The target was the mannitol-specific phosphotransferase enzyme IIA component.

Target sequence: MKFSFKSKKALPILMKENIIIEKQTMSVKEAIDKVGAMMIKSGYVKKGYIDGMHRRDEDLSVFLGNLLAIPHGVHDVKDEIIASGMVVLIVPDGIDWHGNVAKVIIGLAGKDGEHMSILANLATIFEELETAQKLVDSRDIDFIYQTMTQ

Starting binder sequence: SEKEEEIKKEGEEIRAQGRDAMRKFKRRLLEYEKSEDKDEDDLEKIQKDQVDDGQDLNGKLQKLEKKIAKL

In silico complex, binder last:
Amino acid sequence: MKFSFKSKKALPILMKENIIIEKQTMSVKEAIDKVGAMMIKSGYVKKGYIDGMHRRDEDLSVFLGNLLAIPHGVHDVKDEIIASGMVVLIVPDGIDWHGNVAKVIIGLAGKDGEHMSILANLATIFEELETAQKLVDSRDIDFIYQTMTQ
Amino acid sequence: SEKEEEIKKEGEEIRAQGRDAMRKFKRRLLEYEKSEDKDEDDLEKIQKDQVDDGQDLNGKLQKLEKKIAKL
């Protein structure tokens, strides 16, 4: 059934249009709502996923160090996931993430257990604090996209 | 200056600690993914340990930034 026209594939893990740089800082709530809305618009998740993302961060912070926070839903909203994917929100002035400075906010959904391999790949990409800082300082969507999809 | 060199060394140590924490986090996630007995409590501990490490290192970075601001 697969056509050769490149063609109808599953949604890409990251679309360049889902890399947003916001000069204005915001609250944790606003950041989670924003990445969640981007994920809904892109077709990665249904509306119920956002509440699950808030509950996940309230249960255990999604700030992982190296300026990085990775909002994602609790297990009980897994049926809200349509396709695996991520969206990237860069806030150069930083977000006070429960007392920690986050500047790279990645909304994440992993269908059929794919979230672990995606998260492991993100840990590789963000292994160095300098990588996070270069992404933020670049102000360059193409550079960010290339870094995130290598 | 000597103060600037101390700050640079401190920054390198914080970055090295962050790198080591991320490498450990990645390794534990991959081991968990391959395990046949995927206990949710084990996954929660892996995630909590990384959150704790990240918070600790972010605190060190914030203190370092205050030292830089005094230059």
């Amino acid at each position: 059934m697969k056509f050769s026209f490149k063609s109808k594939k599953a949604l890409p893990i990251l679309m360049k249009e889902n890399i947003i740089i916001e000069k204005q800082t915001m609250s944790v709530k606003e950041a989670i709502d924003k990445v969640g809305a981007m994920m809904i618009k892109s077709g990665y998740v249904k509306k119920g996923y956002i509440d699950g993302m808030h509950r996940r961060d309230e249960d255990l912070s999604v700030f992982l160090g190296n300026l990085l926070a990775i909002p994602h839903g609790v297990h009980d909203v897994k049926d809200e996931i349509i396709a695996s994917g991520m969206v990237v929100l860069i806030v150069p002035d930083g977000i006070d993430w429960h007392g920690n400075v986050a500047k790279v906010i990645i909304g994440l959904a992993g269908k059929d257990g794919e979230h672990m391999s995606i998260l492991a790949n993100l840990a590789t990409i963000f292994e160095e604090l300098e990588t996070a800082q270069k992404l933020v300082d670049s102000r360059d969507i193409d550079f960010i996209y290339q870094t995130m999809t290598q | 200056s000597e103060k600037e060199e101390e700050i640079k060394k401190e920054g390198e140590e914080i970055r090295a600690q962050g790198r080591d924490a991320m490498r450990k986090f990645k390794r534990r996630l991959l081991e968990y993914e391959k395990s046949e007995d995927k206990d949710e409590d084990d996954l929660e501990k892996i995630q909590k340990d990384q959150v704790d490490d990240g918070q600790d290192l972010n605190g060190k970075l914030q203190k370092l930034e205050k030292k830089i601001a005094k230059l």

Nothing here was measured; every structure and outcome was predicted.

## Step 1: Positions 33, 50 and 51

With Glu33 to Tyr, Gln50 to Leu and Val51 to Leu, the binder was predicted to bind far less tightly, and no reliable complex emerged. Leucine could not reproduce Gln50's side-chain hydrogen bond to the target's Leu64 backbone, a possible cause, though no replacement was isolated.

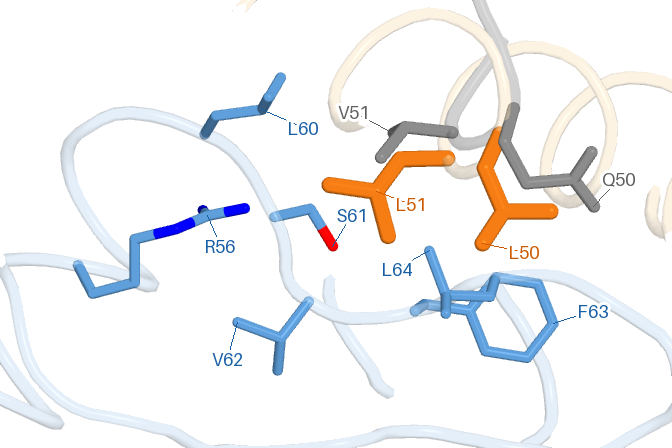
Val51 to Leu and Gln50 to Leu, overlaid on the earlier pose near target Leu60, Ser61 and Leu64, with old side chains gray, new ones orange and target residues blue. Each close-up shows one of several predicted models, with close polar atoms joined by dashes; the description keeps to bonds found in a majority of the models.

## Step 2: Position 23

For Arg23 to Tyr, the computed call was no real difference. Tyrosine still touched target Glu127 but gave up the salt bridge, and binder Lys26 lost its hydrogen bond to target Thr124. Neither bond therefore seemed essential.

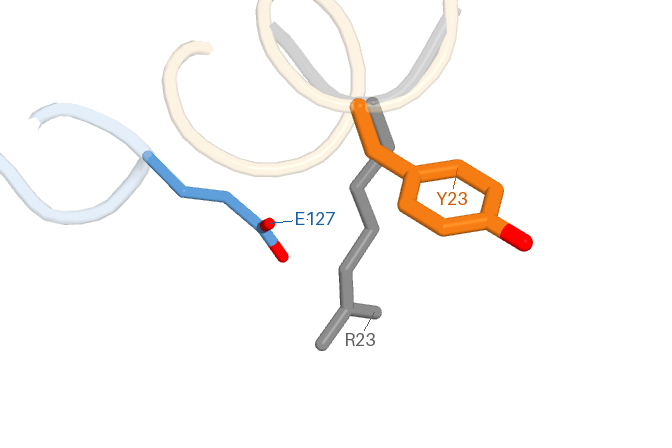
Arg23 to Tyr beside target Glu127.

## Step 3: Position 54

The Gly54 to Ala variant showed essentially no change in predicted affinity. The added methyl on helix 2 rested against target Phe63 and Leu64, which glycine had only grazed. Losses elsewhere, including binder Asn58's contact with Phe63, may have offset this.

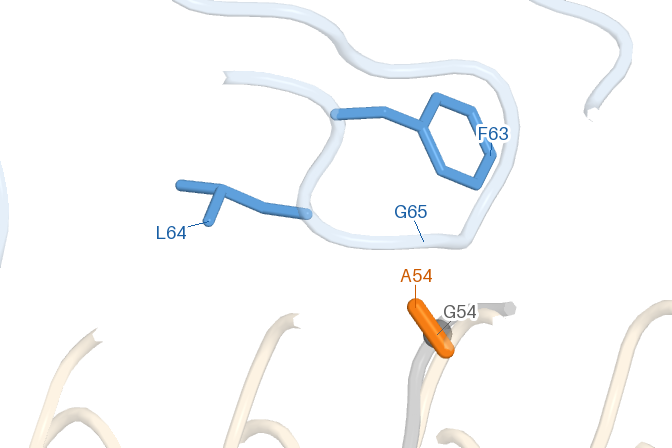
Gly54 to Ala beside target Phe63, Leu64 and Gly65.

## Step 4: Position 19

Modelled engagement of the target by the Arg19 to Lys variant persisted about unchanged. Lysine kept the contact with target Glu127 and the salt bridge to Glu128, suggesting that either positive side chain suited this acidic patch.

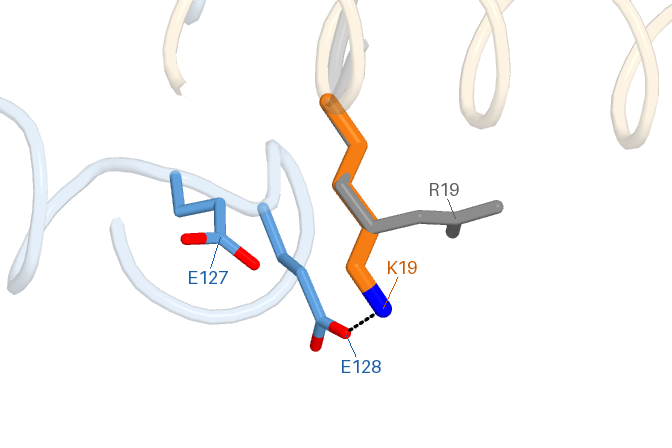
Arg19 to Lys beside target Glu127 and Glu128.

## Step 5: Positions 15, 55 and 62

Given Arg15 to Lys, Gln55 to Glu and Gln62 to Lys, predicted binding dropped. Lys15 kept the salt bridge to target Glu130 but lost Leu129. Glu55 hardly reached target Asn100, and Lys62 gave up both the hydrogen bond to the target's Gly99 backbone and the contact with Val101. Any of these losses could have contributed.

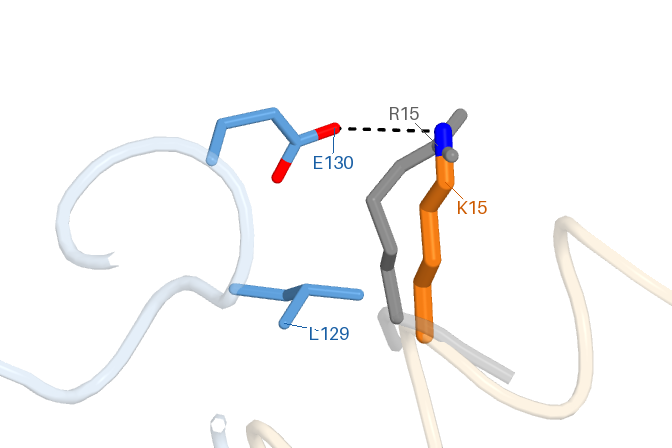
Arg15 to Lys beside target Leu129 and Glu130.

## Step 6: Positions 19, 43 and 55

Against the parent sequence, the variant with Arg19 to Lys, Leu43 to Glu and Gln55 to Phe was predicted to bind far more weakly, and it could not be placed reliably. Lys19 had been tolerated alone, so suspicion fell on putting a charge where Leu43 had met the target's hydrophobic Met116, or a bulky ring beside its Asn100.

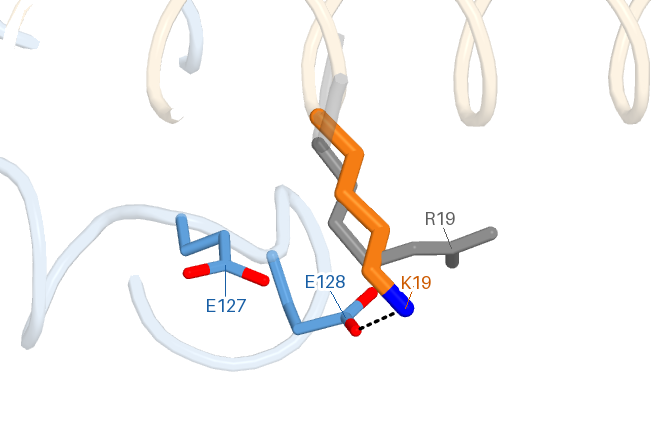
Arg19 to Lys near target Glu127 and Glu128.

## Step 7: Positions 19, 50 and 62

With Arg19 to Tyr, Gln50 to Ser and Gln62 to His, the binder was expected to bind far less tightly. The original residues had supplied a salt bridge to target Glu128 and hydrogen bonds to its backbone at Leu64 and Gly99. Without a dependable structure, the cause remained open, and the starting design was still the parent sequence.

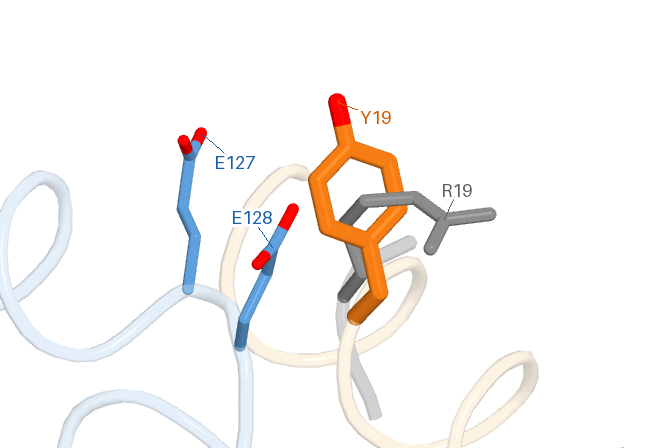
Arg19 to Tyr near target Glu127 and Glu128.

## Step 8: Position 55

For Gln55 to Thr, the computed call was better, and the variant became the parent sequence. Both residues lay against Asn100 in a target loop, so the contacts did not explain the gain.

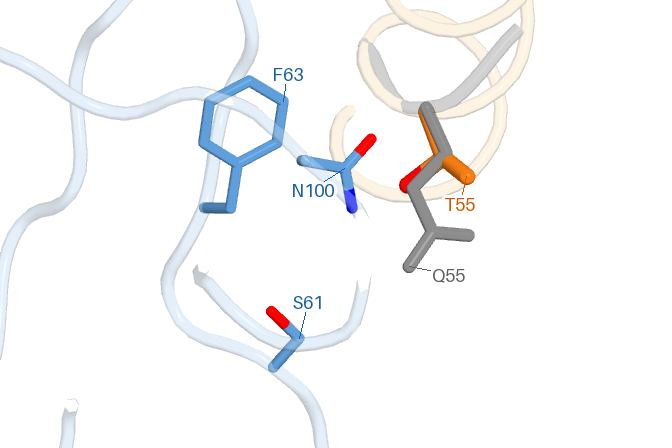
Gln55 to Thr beside target Ser61, Phe63 and Asn100.

## Step 9: Positions 15, 22 and 51

The variant with Arg15 to Lys, Met22 to Ala and Val51 to Ala showed a large loss in predicted affinity. Lys15 traded target Leu129 for a salt bridge to Glu130, Ala22 lost target Asn66 and Ala123, and Ala51 only brushed target Leu60 and Ser61. New hydrogen bonds elsewhere apparently could not make up for the thinner packing, though each replacement's share was unknown.

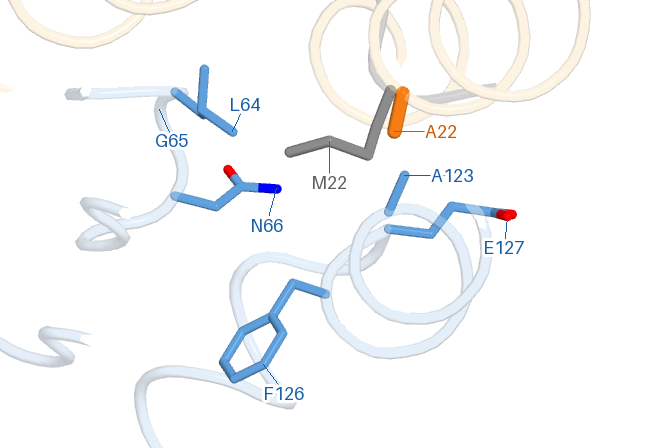
Met22 to Ala among target Asn66, Ala123 and Glu127.

## Step 10: Position 22

Modelled engagement by the Met22 to Phe variant intensified, and the replacement was carried forward. From helix 1, the ring kept methionine's contacts with target Asn66, Ala123 and Glu127 and added Leu64, Gly65, Leu68 and Phe126. It probably filled the space between the target's loop and helix more completely.

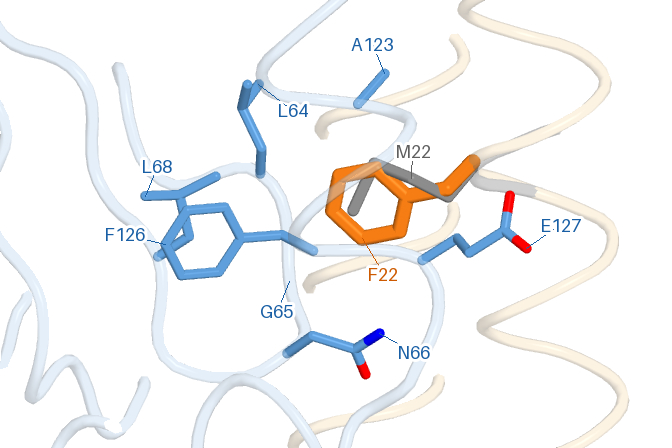
Met22 to Phe among target Leu64, Gly65, Asn66, Leu68, Ala123, Phe126 and Glu127.

## Step 11: Position 26

Given Lys26 to Glu, predicted binding stayed about level. Glutamate kept the contact with target Ala120 and the hydrogen bond to Thr124. Although it sat near the target's similarly charged Glu127, the reversal carried no evident net cost.

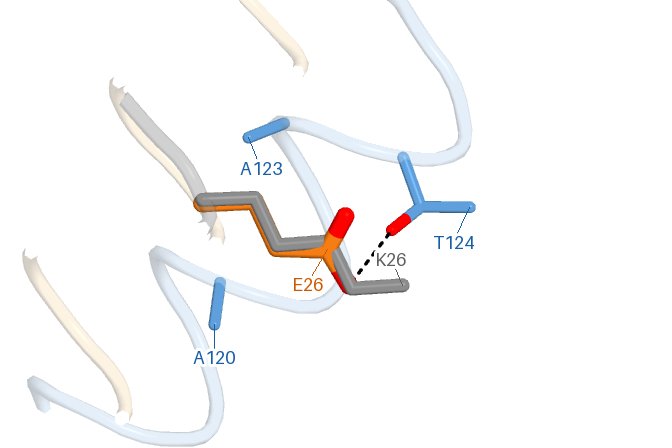
Lys26 to Glu beside target Ala120, Ala123 and Thr124.

## Step 12: Position 33

The Glu33 to Leu variant and the parent sequence were predicted to bind about the same. Leucine retained target Met116 and also reached Ser117, but a more hydrophobic surface late in helix 1 brought no apparent benefit.

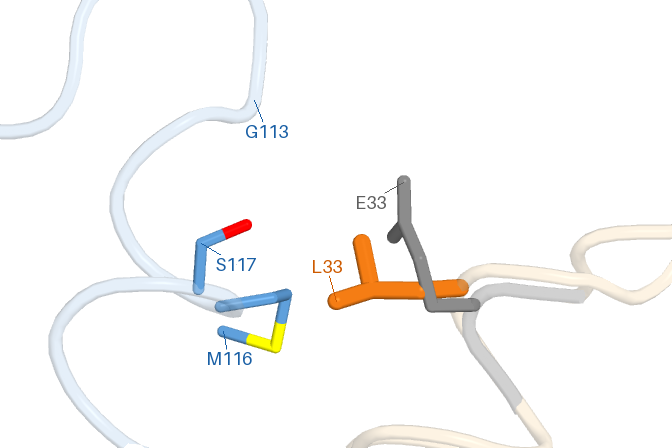
Glu33 to Leu beside target Gly113, Met116 and Ser117.

## Step 13: Positions 32, 58 and 61

With Tyr32 to Trp, Asn58 to Asp and Leu61 to Gln, the binder was predicted to bind more tightly, and all three entered the parent sequence. Each kept its predecessor's target partners: Trp32 met Met116, Gln61 met Leu129, and Asp58 lay against Phe63 while hydrogen bonding to Asn100 and the Val101 backbone.

Nearby, binder Thr55 gained contact with target Phe63 and a hydrogen bond from its own backbone to Asn100. Helix 2 may have settled better against these loops, but no single replacement could be credited.

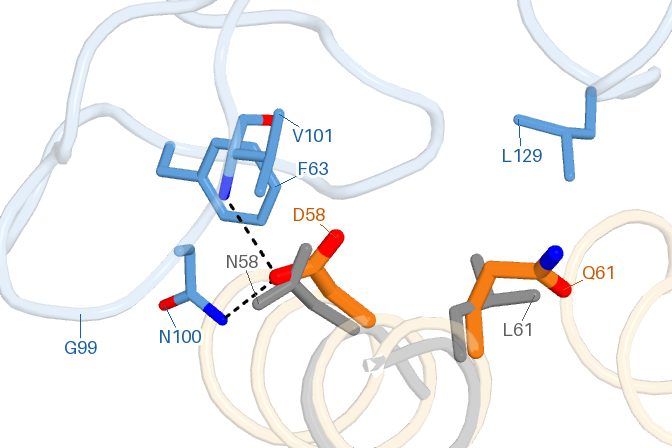
Asn58 to Asp and Leu61 to Gln beside target Phe63, Asn100, Val101 and Leu129.

## Step 14: Position 55

For Thr55 to Glu, the computed call was no real difference. Glutamate lost target Phe63 but still met Asn100, keeping the hydrogen bond made through the binder's backbone. That bond needed no particular side chain, which may explain the tolerance.

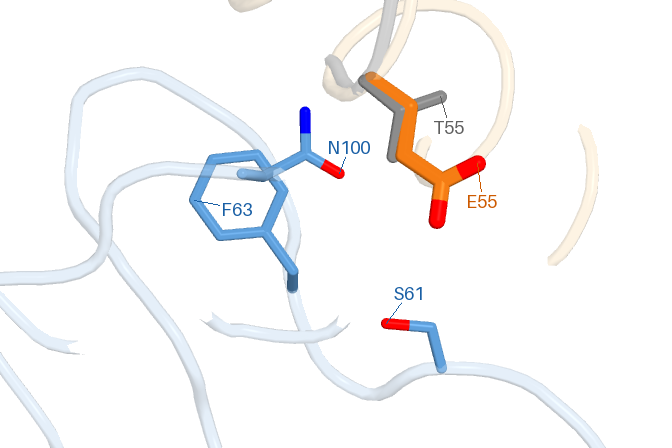
Thr55 to Glu beside target Ser61, Phe63 and Asn100.

## Step 15: Position 48

The Lys48 to Phe variant showed a large loss in predicted affinity. Lysine had lain against target Leu60, whereas the ring met Arg56 and His72, and the binder shifted. Binder Gln50 lost its hydrogen bond and packing with target Leu64, and binder Leu30 left target Ala120. The new contacts seemed to come at the expense of the wider fit.

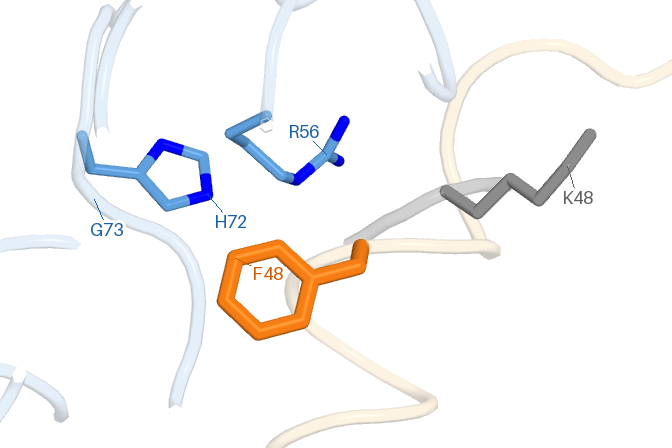
Lys48 to Phe near target Arg56 and His72, with the old binder overlaid on the new pose.

## Step 16: Position 15

Modelled engagement by the Arg15 to Lys variant waned sharply, leaving no trustworthy complex. Arginine had rested against target Leu129, a contact that lysine failed to keep in steps 5 and 9. Since the charge was conserved, arginine's reach or flat guanidinium group probably mattered, and this replacement may have contributed to both earlier losses.

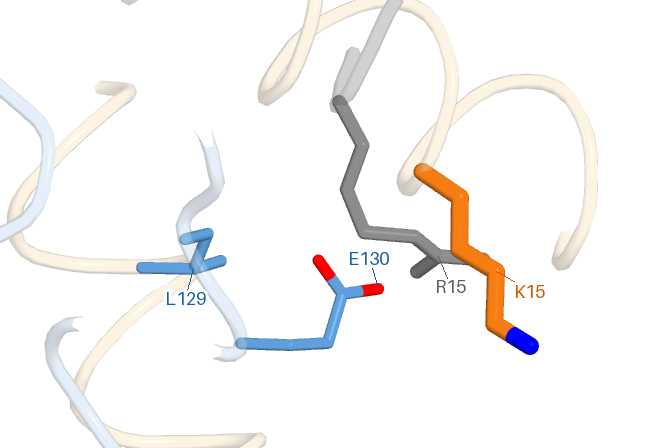
Arg15 to Lys, overlaid on the earlier pose beside target Leu129 and Glu130.

## Step 17: Positions 47, 55 and 62

Given Gln47 to Phe, Thr55 to Glu and Gln62 to Lys, predicted binding stayed roughly level. Phe47 exchanged a hydrogen bond to target Arg56 for hydrophobic contact with Leu119. Glu55 still touched target Asn100, and Lys62 kept the bond to the target's Gly99 backbone but lost Val101. Gains and losses may have cancelled.

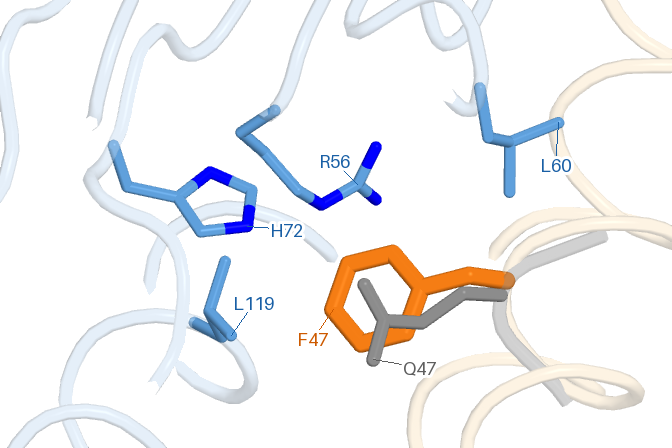
Gln47 to Phe among target Arg56, Leu60, His72 and Leu119.

## Step 18: Position 26

The Lys26 to His variant was expected to bind about as well as the parent sequence, which was retained. Histidine kept the hydrogen bond to target Thr124 and added one to the Ala120 backbone. Together with step 11, this suggested a position open to varied polar residues.

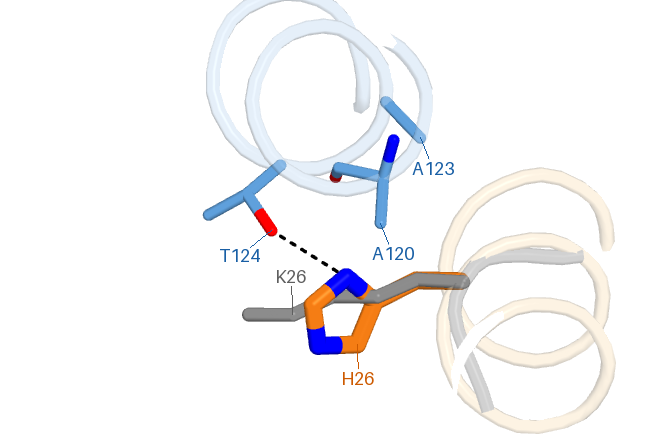
Lys26 to His beside target Ala120, Ala123 and Thr124.

## What the predictions favored

The best design came from step 13 and carried Met22 to Phe, Tyr32 to Trp, Gln55 to Thr, Asn58 to Asp and Leu61 to Gln. It was predicted to bind far better than the start, with a confidently modelled interface.

Final binder sequence: SEKEEEIKKEGEEIRAQGRDAFRKFKRRLLEWEKSEDKDEDDLEKIQKDQVDDGTDLDGKQQKLEKKIAKL

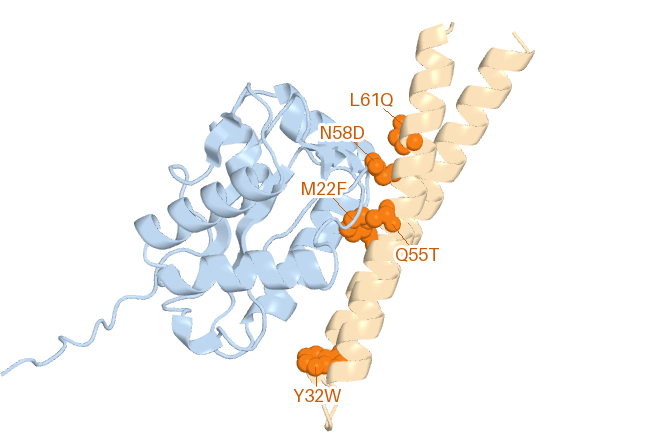
The final complex, with the target pale blue, the binder pale orange and side chains that differ from the start as orange spheres.

On binder helix 1, the predictions most clearly favored phenylalanine at 22, between target Leu64 and Phe126, and arginine at 15, against target Leu129. Binder Phe25, Leu29 and Leu30 supplied further hydrophobic contact but were never varied. Positions 19, 23, 26 and 33 each tolerated the single replacements tried.

On helix 2, they favored threonine over glutamine at 55, though glutamate later served about as well. Asp58 and Gln61 were supported only as a set with Trp32 of helix 1. Combined replacements argued more tentatively for keeping hydrophobic residues at 43 and 51, facing target Met116 and Leu60, and glutamine at 50 to bond with the target's Leu64 backbone.

The clearest choices to avoid were lysine at binder position 15 and phenylalanine at 48, each enough alone to cause a large predicted loss. Trimming 22 and 51 to alanine or putting a charge at 43 also looked risky, although these were tried only alongside other changes.